# Mutating a nanobody against a GyrI-like protein

The target is a GyrI-like domain-containing protein from Bacillota bacteria, and the sequence used here may be just one domain of it.

Target sequence: MEIIEKDGFKVVGIQVVADWQGLHKEMPDTWKVFKQRVHEINHRVRDKMMDISLQYEAELYTQIICVEVEADNEVPEGMVTCLIPKQKYIHYYHEGSLQEIAQSFSKMYRWADEHKYKTDQFKIDYGYVQNGSEEGHDLYVRAK

Starting nanobody: EVQLVESGGGLVQAGGSLRLSCVASGITLNGRPMAWYRQPPGNERDWVATIVGEITDYADSVKGRFTVSRDNAKNTLYLQMNSLEPEDTATYYCWDEPRQIWGQGTLVTVSS

In silico complex, binder last:
Amino acid sequence: MEIIEKDGFKVVGIQVVADWQGLHKEMPDTWKVFKQRVHEINHRVRDKMMDISLQYEAELYTQIICVEVEADNEVPEGMVTCLIPKQKYIHYYHEGSLQEIAQSFSKMYRWADEHKYKTDQFKIDYGYVQNGSEEGHDLYVRAK
Amino acid sequence: EVQLVESGGGLVQAGGSLRLSCVASGITLNGRPMAWYRQPPGNERDWVATIVGEITDYADSVKGRFTVSRDNAKNTLYLQMNSLEPEDTATYYCWDEPRQIWGQGTLVTVSS
Repeated sequence: MEIIEKDGFKVVGIQVVADWQGLHKEMPDTWKVFKQRVHEINHRVRDKMMDISLQYEAELYTQIICVEVEADNEVPEGMVTCLIPKQKYIHYYHEGSLQEIAQSFSKMYRWADEHKYKTDQFKIDYGYVQNGSEEGHDLYVRAK
Repeated sequence: EVQLVESGGGLVQAGGSLRLSCVASGITLNGRPMAWYRQPPGNERDWVATIVGEITDYADSVKGRFTVSRDNAKNTLYLQMNSLEPEDTATYYCWDEPRQIWGQGTLVTVSS
């Protein structure tokens, strides 16, 4: 695990707001829809997709399944845009199954506590490809 | 407000067993990433076990002896501790990952 700083970037994608149980129910179908519609997003920086945990408040998670875009893009109907600021992260490359990603995030929070880094629930899960053939994911937890 | 209350600590002989409980209020534990930590006297706290969904992970020092589980109907996280050793003496805390909140702790003393 390592500490990195990422420059700000812009994303376009489909937002999901749900509690923990609701996320696990809604996210599979949302991924199917996003993969079918990602071609509608112009000026994508790259083809790999990501899941960003934007906010956790009042027991609700705000997720966005998205792709990075250039600064001047149009937003398709039913999608949203978000600017992610320049900030610091704990980074971990996950090579296990998708089902194990939540465990990898838990390991990242544990590592942060051991190394006295302050974190919150802003997370990035990057590396999804259309056919699901990705070998691993770059995981990021915001460090303060 | 989220609150976590641990119980079940006490004095136990080496080789013995205890089950710790962490009762949660203000959240529903089902599937939620939770952990147990312990703080030996005069030391920093150490990670013991994590549960995310149904998947568990353990510190090497407790593997095969400790089991984390939860009872959704009682909204309670458990730590079953078997084959206890004097080195397991600590205050045990449950930790809620999403809120990053600690319980008050429960003291376990393992005598030789």

The site on the target combines aromatic residues (Trp20, Tyr56, Tyr61) and acidic Glu59 with a helical face carrying Gln103, Ser106, Lys107, Tyr109, Arg110 and Asp113. Residues are numbered sequentially along each chain, without an antibody numbering scheme.

Every structure and every verdict on binding here comes from computation, not experiment. Each step mutates the reference, meaning the best design so far, and is compared with it.

## 1. R32E+I55W

In the binder's CDR1, Arg32 hydrogen-bonds to target Tyr56 and forms a salt bridge with Glu59, while CDR2's Ile55 rests against target Gln103. What happens with R32E+I55W?

Prediction: The modelled interface improves, and this design becomes the reference. Glu32 lies against target Trp20 and hydrogen-bonds to Tyr61. Trp55 covers target Gln103 and Lys107 and hydrogen-bonds to the former. The broad indole ring plausibly buries more of the helix, but the contributions of the two mutations cannot be separated.

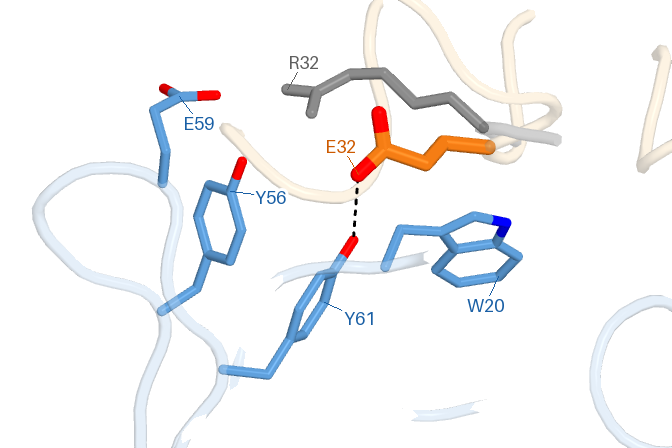
R32E with target Trp20, Tyr56, Glu59 and Tyr61, showing the old side chain in gray, the new one in orange and target residues in blue. These views use one predicted model apiece and draw its polar contacts as dashes; the text goes by what most predictions agree on, which may be fewer bonds.

## 2. E97L+P98S

In CDR3, binder Glu97 hydrogen-bonds to target Ser106 and sits against both it and Tyr109. Binder Pro98 contacts target Tyr56. How does E97L+P98S fare?

Prediction: Predicted binding is far weaker, so the reference stays. No bound arrangement can be modelled reliably. Leucine cannot make glutamate's hydrogen bond, and serine lacks proline's rigidity, so either could be responsible.

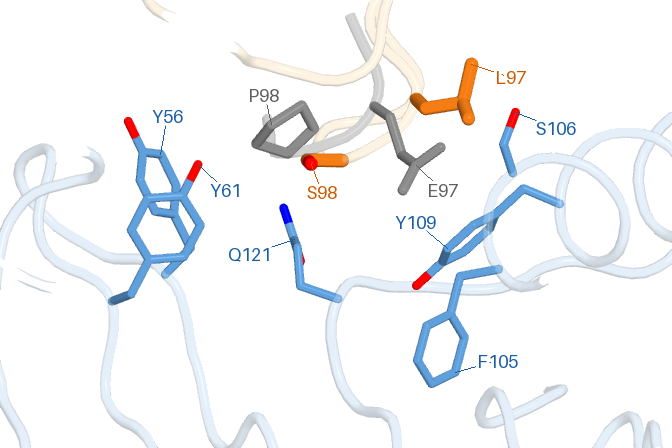
E97L+P98S with target Tyr56, Tyr61, Ser106 and Tyr109.

## 3. E32D+E97L

Binder Glu32 meets target Trp20 and Tyr61, and binder Glu97 engages target Ser106 and Tyr109. What if E32D+E97L shortens the first acid and makes the second nonpolar?

Prediction: The predicted effect is strongly negative, and the pair is discarded. The nanobody's placement is again uncertain. Suspicion falls on E97L, shared with step 2, although aspartate might also be too short to reach target Tyr61.

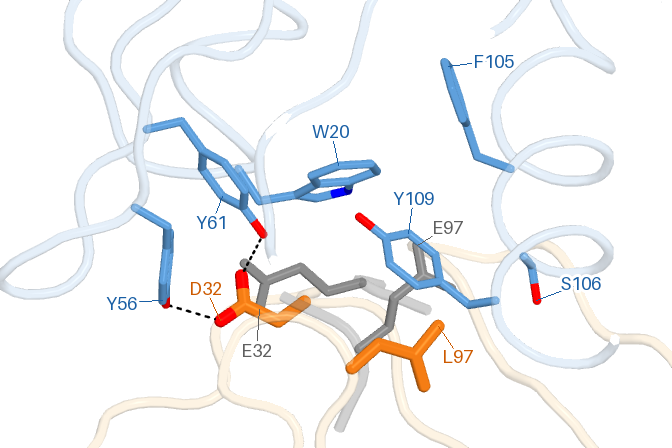
E32D+E97L with target Trp20, Tyr61, Ser106 and Tyr109.

## 4. R99I

Arg99 in the binder's CDR3 lies along target Tyr56, hydrogen-bonds to it and pairs its charge with Glu59. What does R99I do?

Prediction: The mutation is predicted to be harmless but offers no clear gain, so Arg99 stays. Ile99 keeps a nonpolar contact with target Tyr56, and binder Gln100 picks up contacts with target Tyr109 and Thr119. Arginine's polar bonds may be worth little here, or the new contacts may offset their loss.

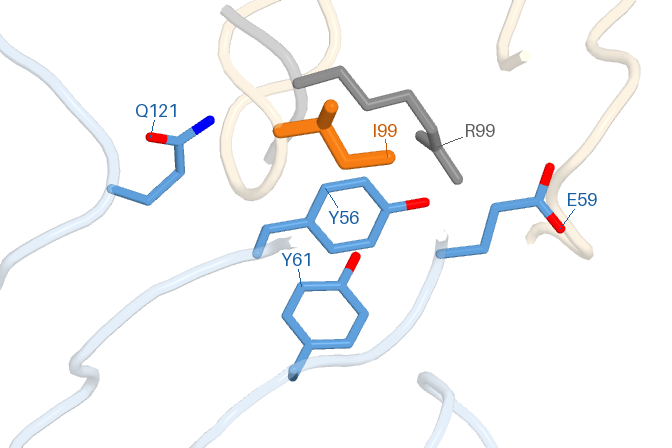
R99I with target Tyr56, Glu59, Tyr61 and Gln121.

## 5. E97I

E97I alone puts a branched hydrocarbon where binder Glu97 meets target Ser106 and Tyr109. How does the interface respond?

Prediction: It deteriorates sharply in the model, and the reference is unchanged. There is no dependable bound structure to inspect, but this mutation isolates position 97. Hydrophobic bulk seems a poor substitute for a flexible side chain that accepts a hydrogen bond from target Ser106.

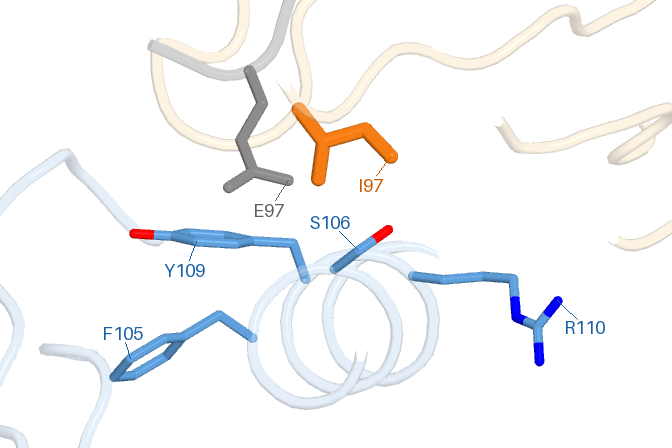
E97I with target Phe105, Ser106, Tyr109 and Arg110.

## 6. E97T+R99H

Binder Glu97 hydrogen-bonds to target Ser106, and binder Arg99 bonds with target Tyr56 and Glu59. What comes of E97T+R99H, which puts shorter polar residues at both positions?

Prediction: The pair is predicted to weaken binding and is not kept. The nanobody docks differently, with Thr97 hydrogen-bonding to target Asp113 and touching Thr119, while binder His99 finds no lasting partner. Threonine may lack the reach to maintain the original arrangement, though histidine could contribute to the shift.

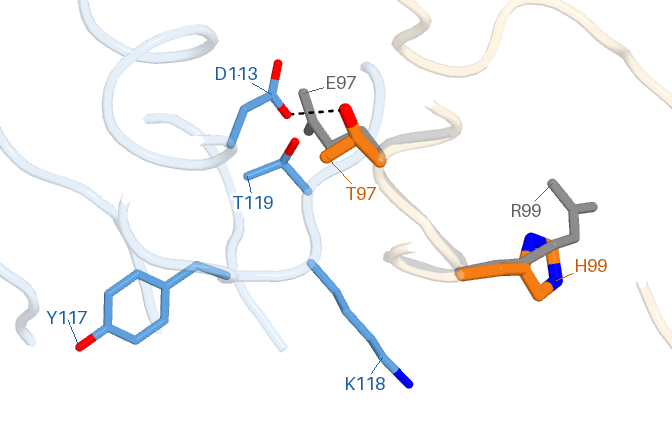
E97T+R99H with target Asp113, Tyr117, Lys118 and Thr119, the old binder superimposed on the new pose.

## 7. I27L+P98Y

Ile27 in the binder's CDR1 rests against target Glu59, and binder Pro98 against target Tyr56. What is the effect of I27L+P98Y?

Prediction: Predicted binding is stronger, and both mutations enter the reference. Tyr98 settles against target Tyr61, whereas Leu27 only grazes target Glu59. The new aromatic contact is a plausible source of the gain, even as binder Glu32 loses its hydrogen bond to that tyrosine, but neither mutation is tested alone.

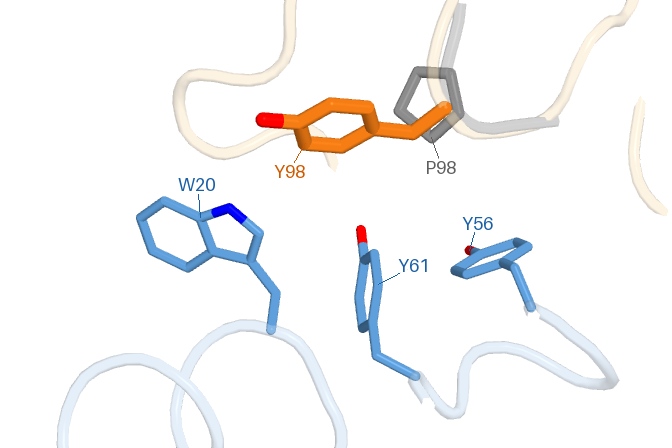
P98Y with target Trp20, Tyr56 and Tyr61.

## 8. D57S

Asp57 in the binder's CDR2 forms a salt bridge with target Arg110. What happens when D57S substitutes a small, neutral side chain?

Prediction: This is predicted to be very harmful, so Asp57 remains. Ser57 makes only faint contact with target Arg110, and loss of the charge pairing is the likely cause.

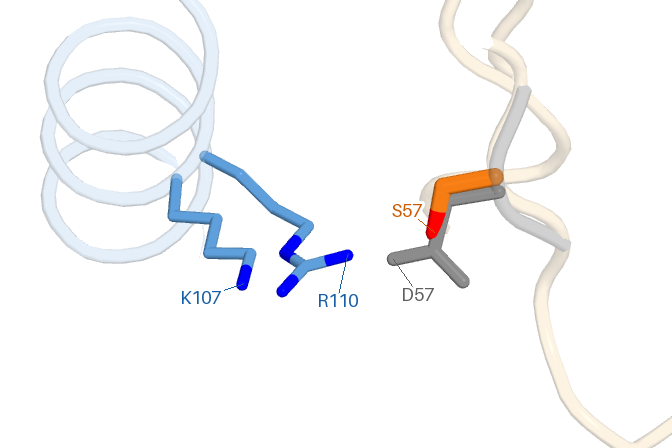
D57S with target Lys107 and Arg110.

## 9. L27T+T28V

Binder Leu27 and Thr28, both in CDR1, merely brush target Glu59. How does L27T+T28V compare?

Prediction: Predicted binding is about the same, and the reference stands. Thr27 hydrogen-bonds to target Glu59, while Val28 has no persistent contact with the target. A hydrogen bond at the rim competes with water, which may explain why it brings no clear benefit.

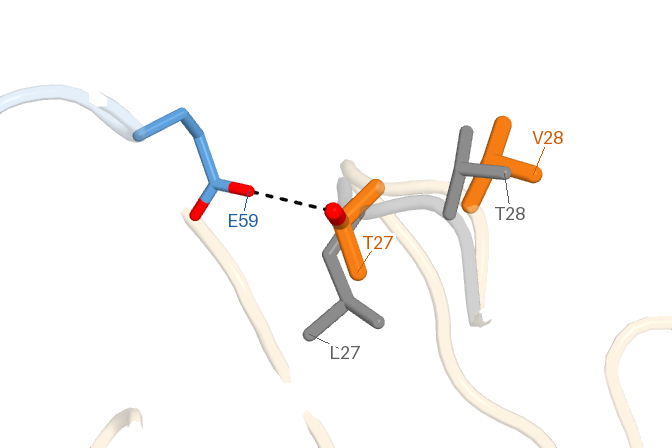
L27T+T28V with target Glu59.

## 10. G31D+D57E

Gly31 in the binder's CDR1 lightly contacts target Trp20, and binder Asp57 pairs with target Arg110. What follows from G31D+D57E?

Prediction: The predicted effect is neutral, and neither mutation is carried forward. Glu57 preserves the salt bridge, and Asp31 stays at the fringe of target Trp20. Together with step 8, this suggests that charge matters more than exact length at position 57.

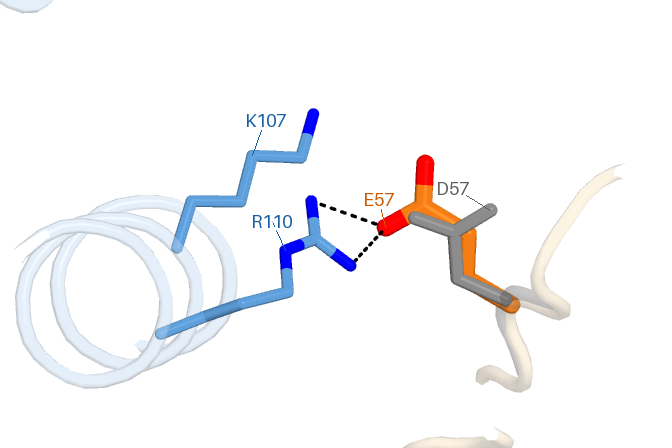
D57E with target Lys107 and Arg110.

## 11. Y98H

Binder Tyr98 leans on target Tyr61. What does the smaller, nitrogen-containing ring of Y98H do?

Prediction: The mutation is predicted to strengthen binding, giving a new reference. His98 keeps the contact with target Tyr61 and adds a hydrogen bond to it. Histidine probably suits this spot because one compact ring supplies both a flat surface and a well-placed polar atom.

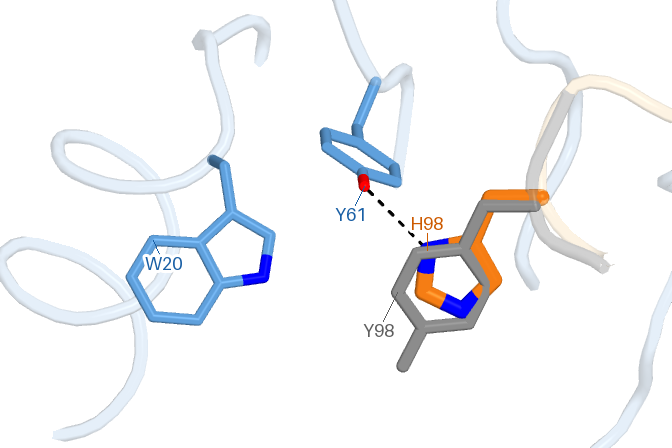
Y98H with target Trp20 and Tyr61.

## 12. G31V+W95Y

Binder Gly31 skims target Trp20, while Trp95 in CDR3 presses against target Tyr109. How does the design fare with G31V+W95Y?

Prediction: The modelled interface deteriorates greatly, and the pair is dropped. Val31 makes fuller contact with target Trp20, but Tyr95 has no stable hold on the target, and binder Tyr37 loses contact with target Asp113. Removing the large indole may be the main cost, although valine could also strain CDR1.

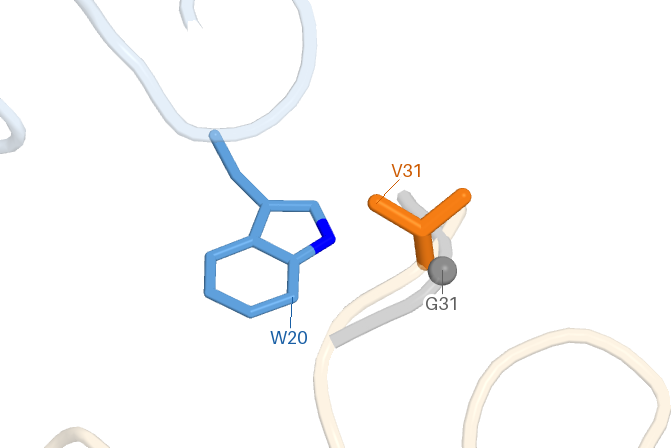
G31V with target Trp20.

## 13. E97I+Q100T

Binder Glu97 engages target Ser106 and Tyr109, and nearby Gln100 in CDR3 lies against target Asp120 and Gln121. What results from E97I+Q100T?

Prediction: Binding is predicted to be much weaker, and the reference holds. The nanobody cannot be placed with confidence. E97I did the same alone in step 5, so it probably suffices to explain this result, leaving the effect of Q100T unknown.

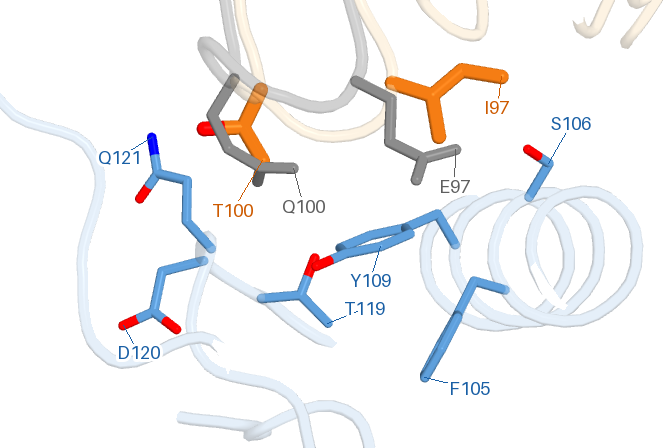
E97I+Q100T with target Ser106, Tyr109, Asp120 and Gln121.

## 14. N30Y+W55R

Asn30 in the binder's CDR1 touches target Trp20. Binder Trp55 spans target Gln103 and Lys107, hydrogen-bonding to the glutamine. What about N30Y+W55R?

Prediction: The predicted effect is large and negative, so neither mutation is kept. Tyr30 contacts target Trp20 and hydrogen-bonds to Gln21. Arg55 still touches target Gln103 but loses the hydrogen bond and the Lys107 contact. A positive charge near target Lys107 and Arg110 is plausibly unfavorable, though a cost from N30Y cannot be excluded.

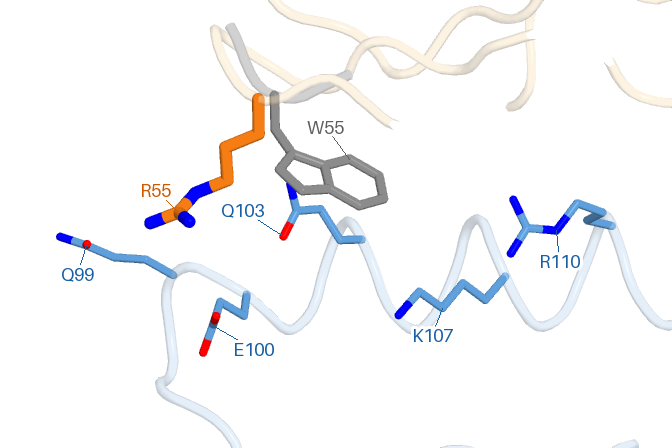
W55R with target Gln99, Glu100, Gln103, Lys107 and Arg110.

## 15. T50L+E97V

Thr50 in the binder's CDR2 just reaches target Ser106 and Arg110, while binder Glu97 hydrogen-bonds to that serine and contacts target Tyr109. What does T50L+E97V bring?

Prediction: The pair is predicted to weaken binding severely and is set aside. No trustworthy complex emerges. Valine cannot replace glutamate's hydrogen bond, which fits the other results at position 97, but Leu50 might also crowd the interface.

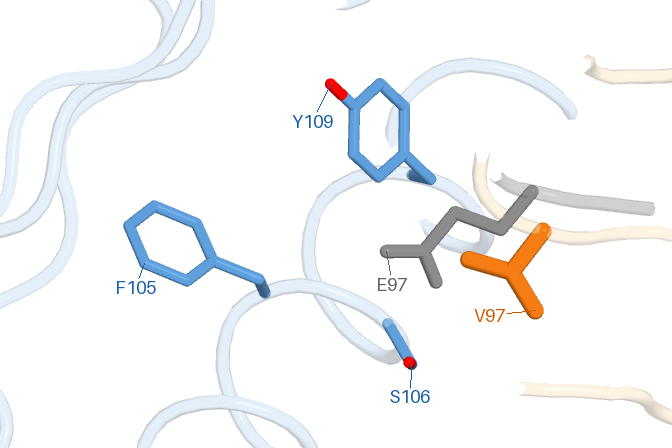
E97V with target Phe105, Ser106 and Tyr109.

## What does this target want from a binder?

The best design is the one from step 11, which differs from the start by I27L+R32E+I55W+P98H. Its predicted binding is far stronger than the starting nanobody's, and its interface is modelled with confidence.

Final nanobody: EVQLVESGGGLVQAGGSLRLSCVASGLTLNGEPMAWYRQPPGNERDWVATIVGEWTDYADSVKGRFTVSRDNAKNTLYLQMNSLEPEDTATYYCWDEHRQIWGQGTLVTVSS

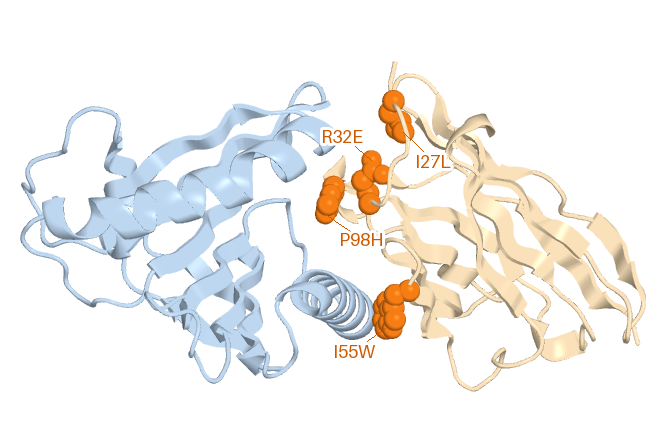
The whole final complex, with the target in pale blue, the binder in pale orange and the side chains that differ from the start as orange spheres.

The predictions most clearly favor two acidic binder residues facing the target's helix: glutamate at 97 for Ser106 and Tyr109, and aspartate or glutamate at 57 for Arg110. They also favor histidine over tyrosine at 98, where it both touches and hydrogen-bonds to target Tyr61. Tryptophans appear useful at 55, over target Gln103 and Lys107, and at 95, against target Tyr109, though that evidence comes from paired mutations.

Around this core, binder Asn30 and Glu32 meet target Trp20. In the framework, untested here, Tyr37 and Arg45 contact target Asp113, Glu44 pairs with target Lys116, and Trp47 lies against target Arg110. Binder positions 27, 28 and 99, near target Glu59, seem more tolerant.

Above all, the predictions argue against replacing Glu97 with a hydrophobic residue or removing the charge at 57. More tentatively, they disfavor threonine at 97, arginine at 55 and a smaller ring at 95.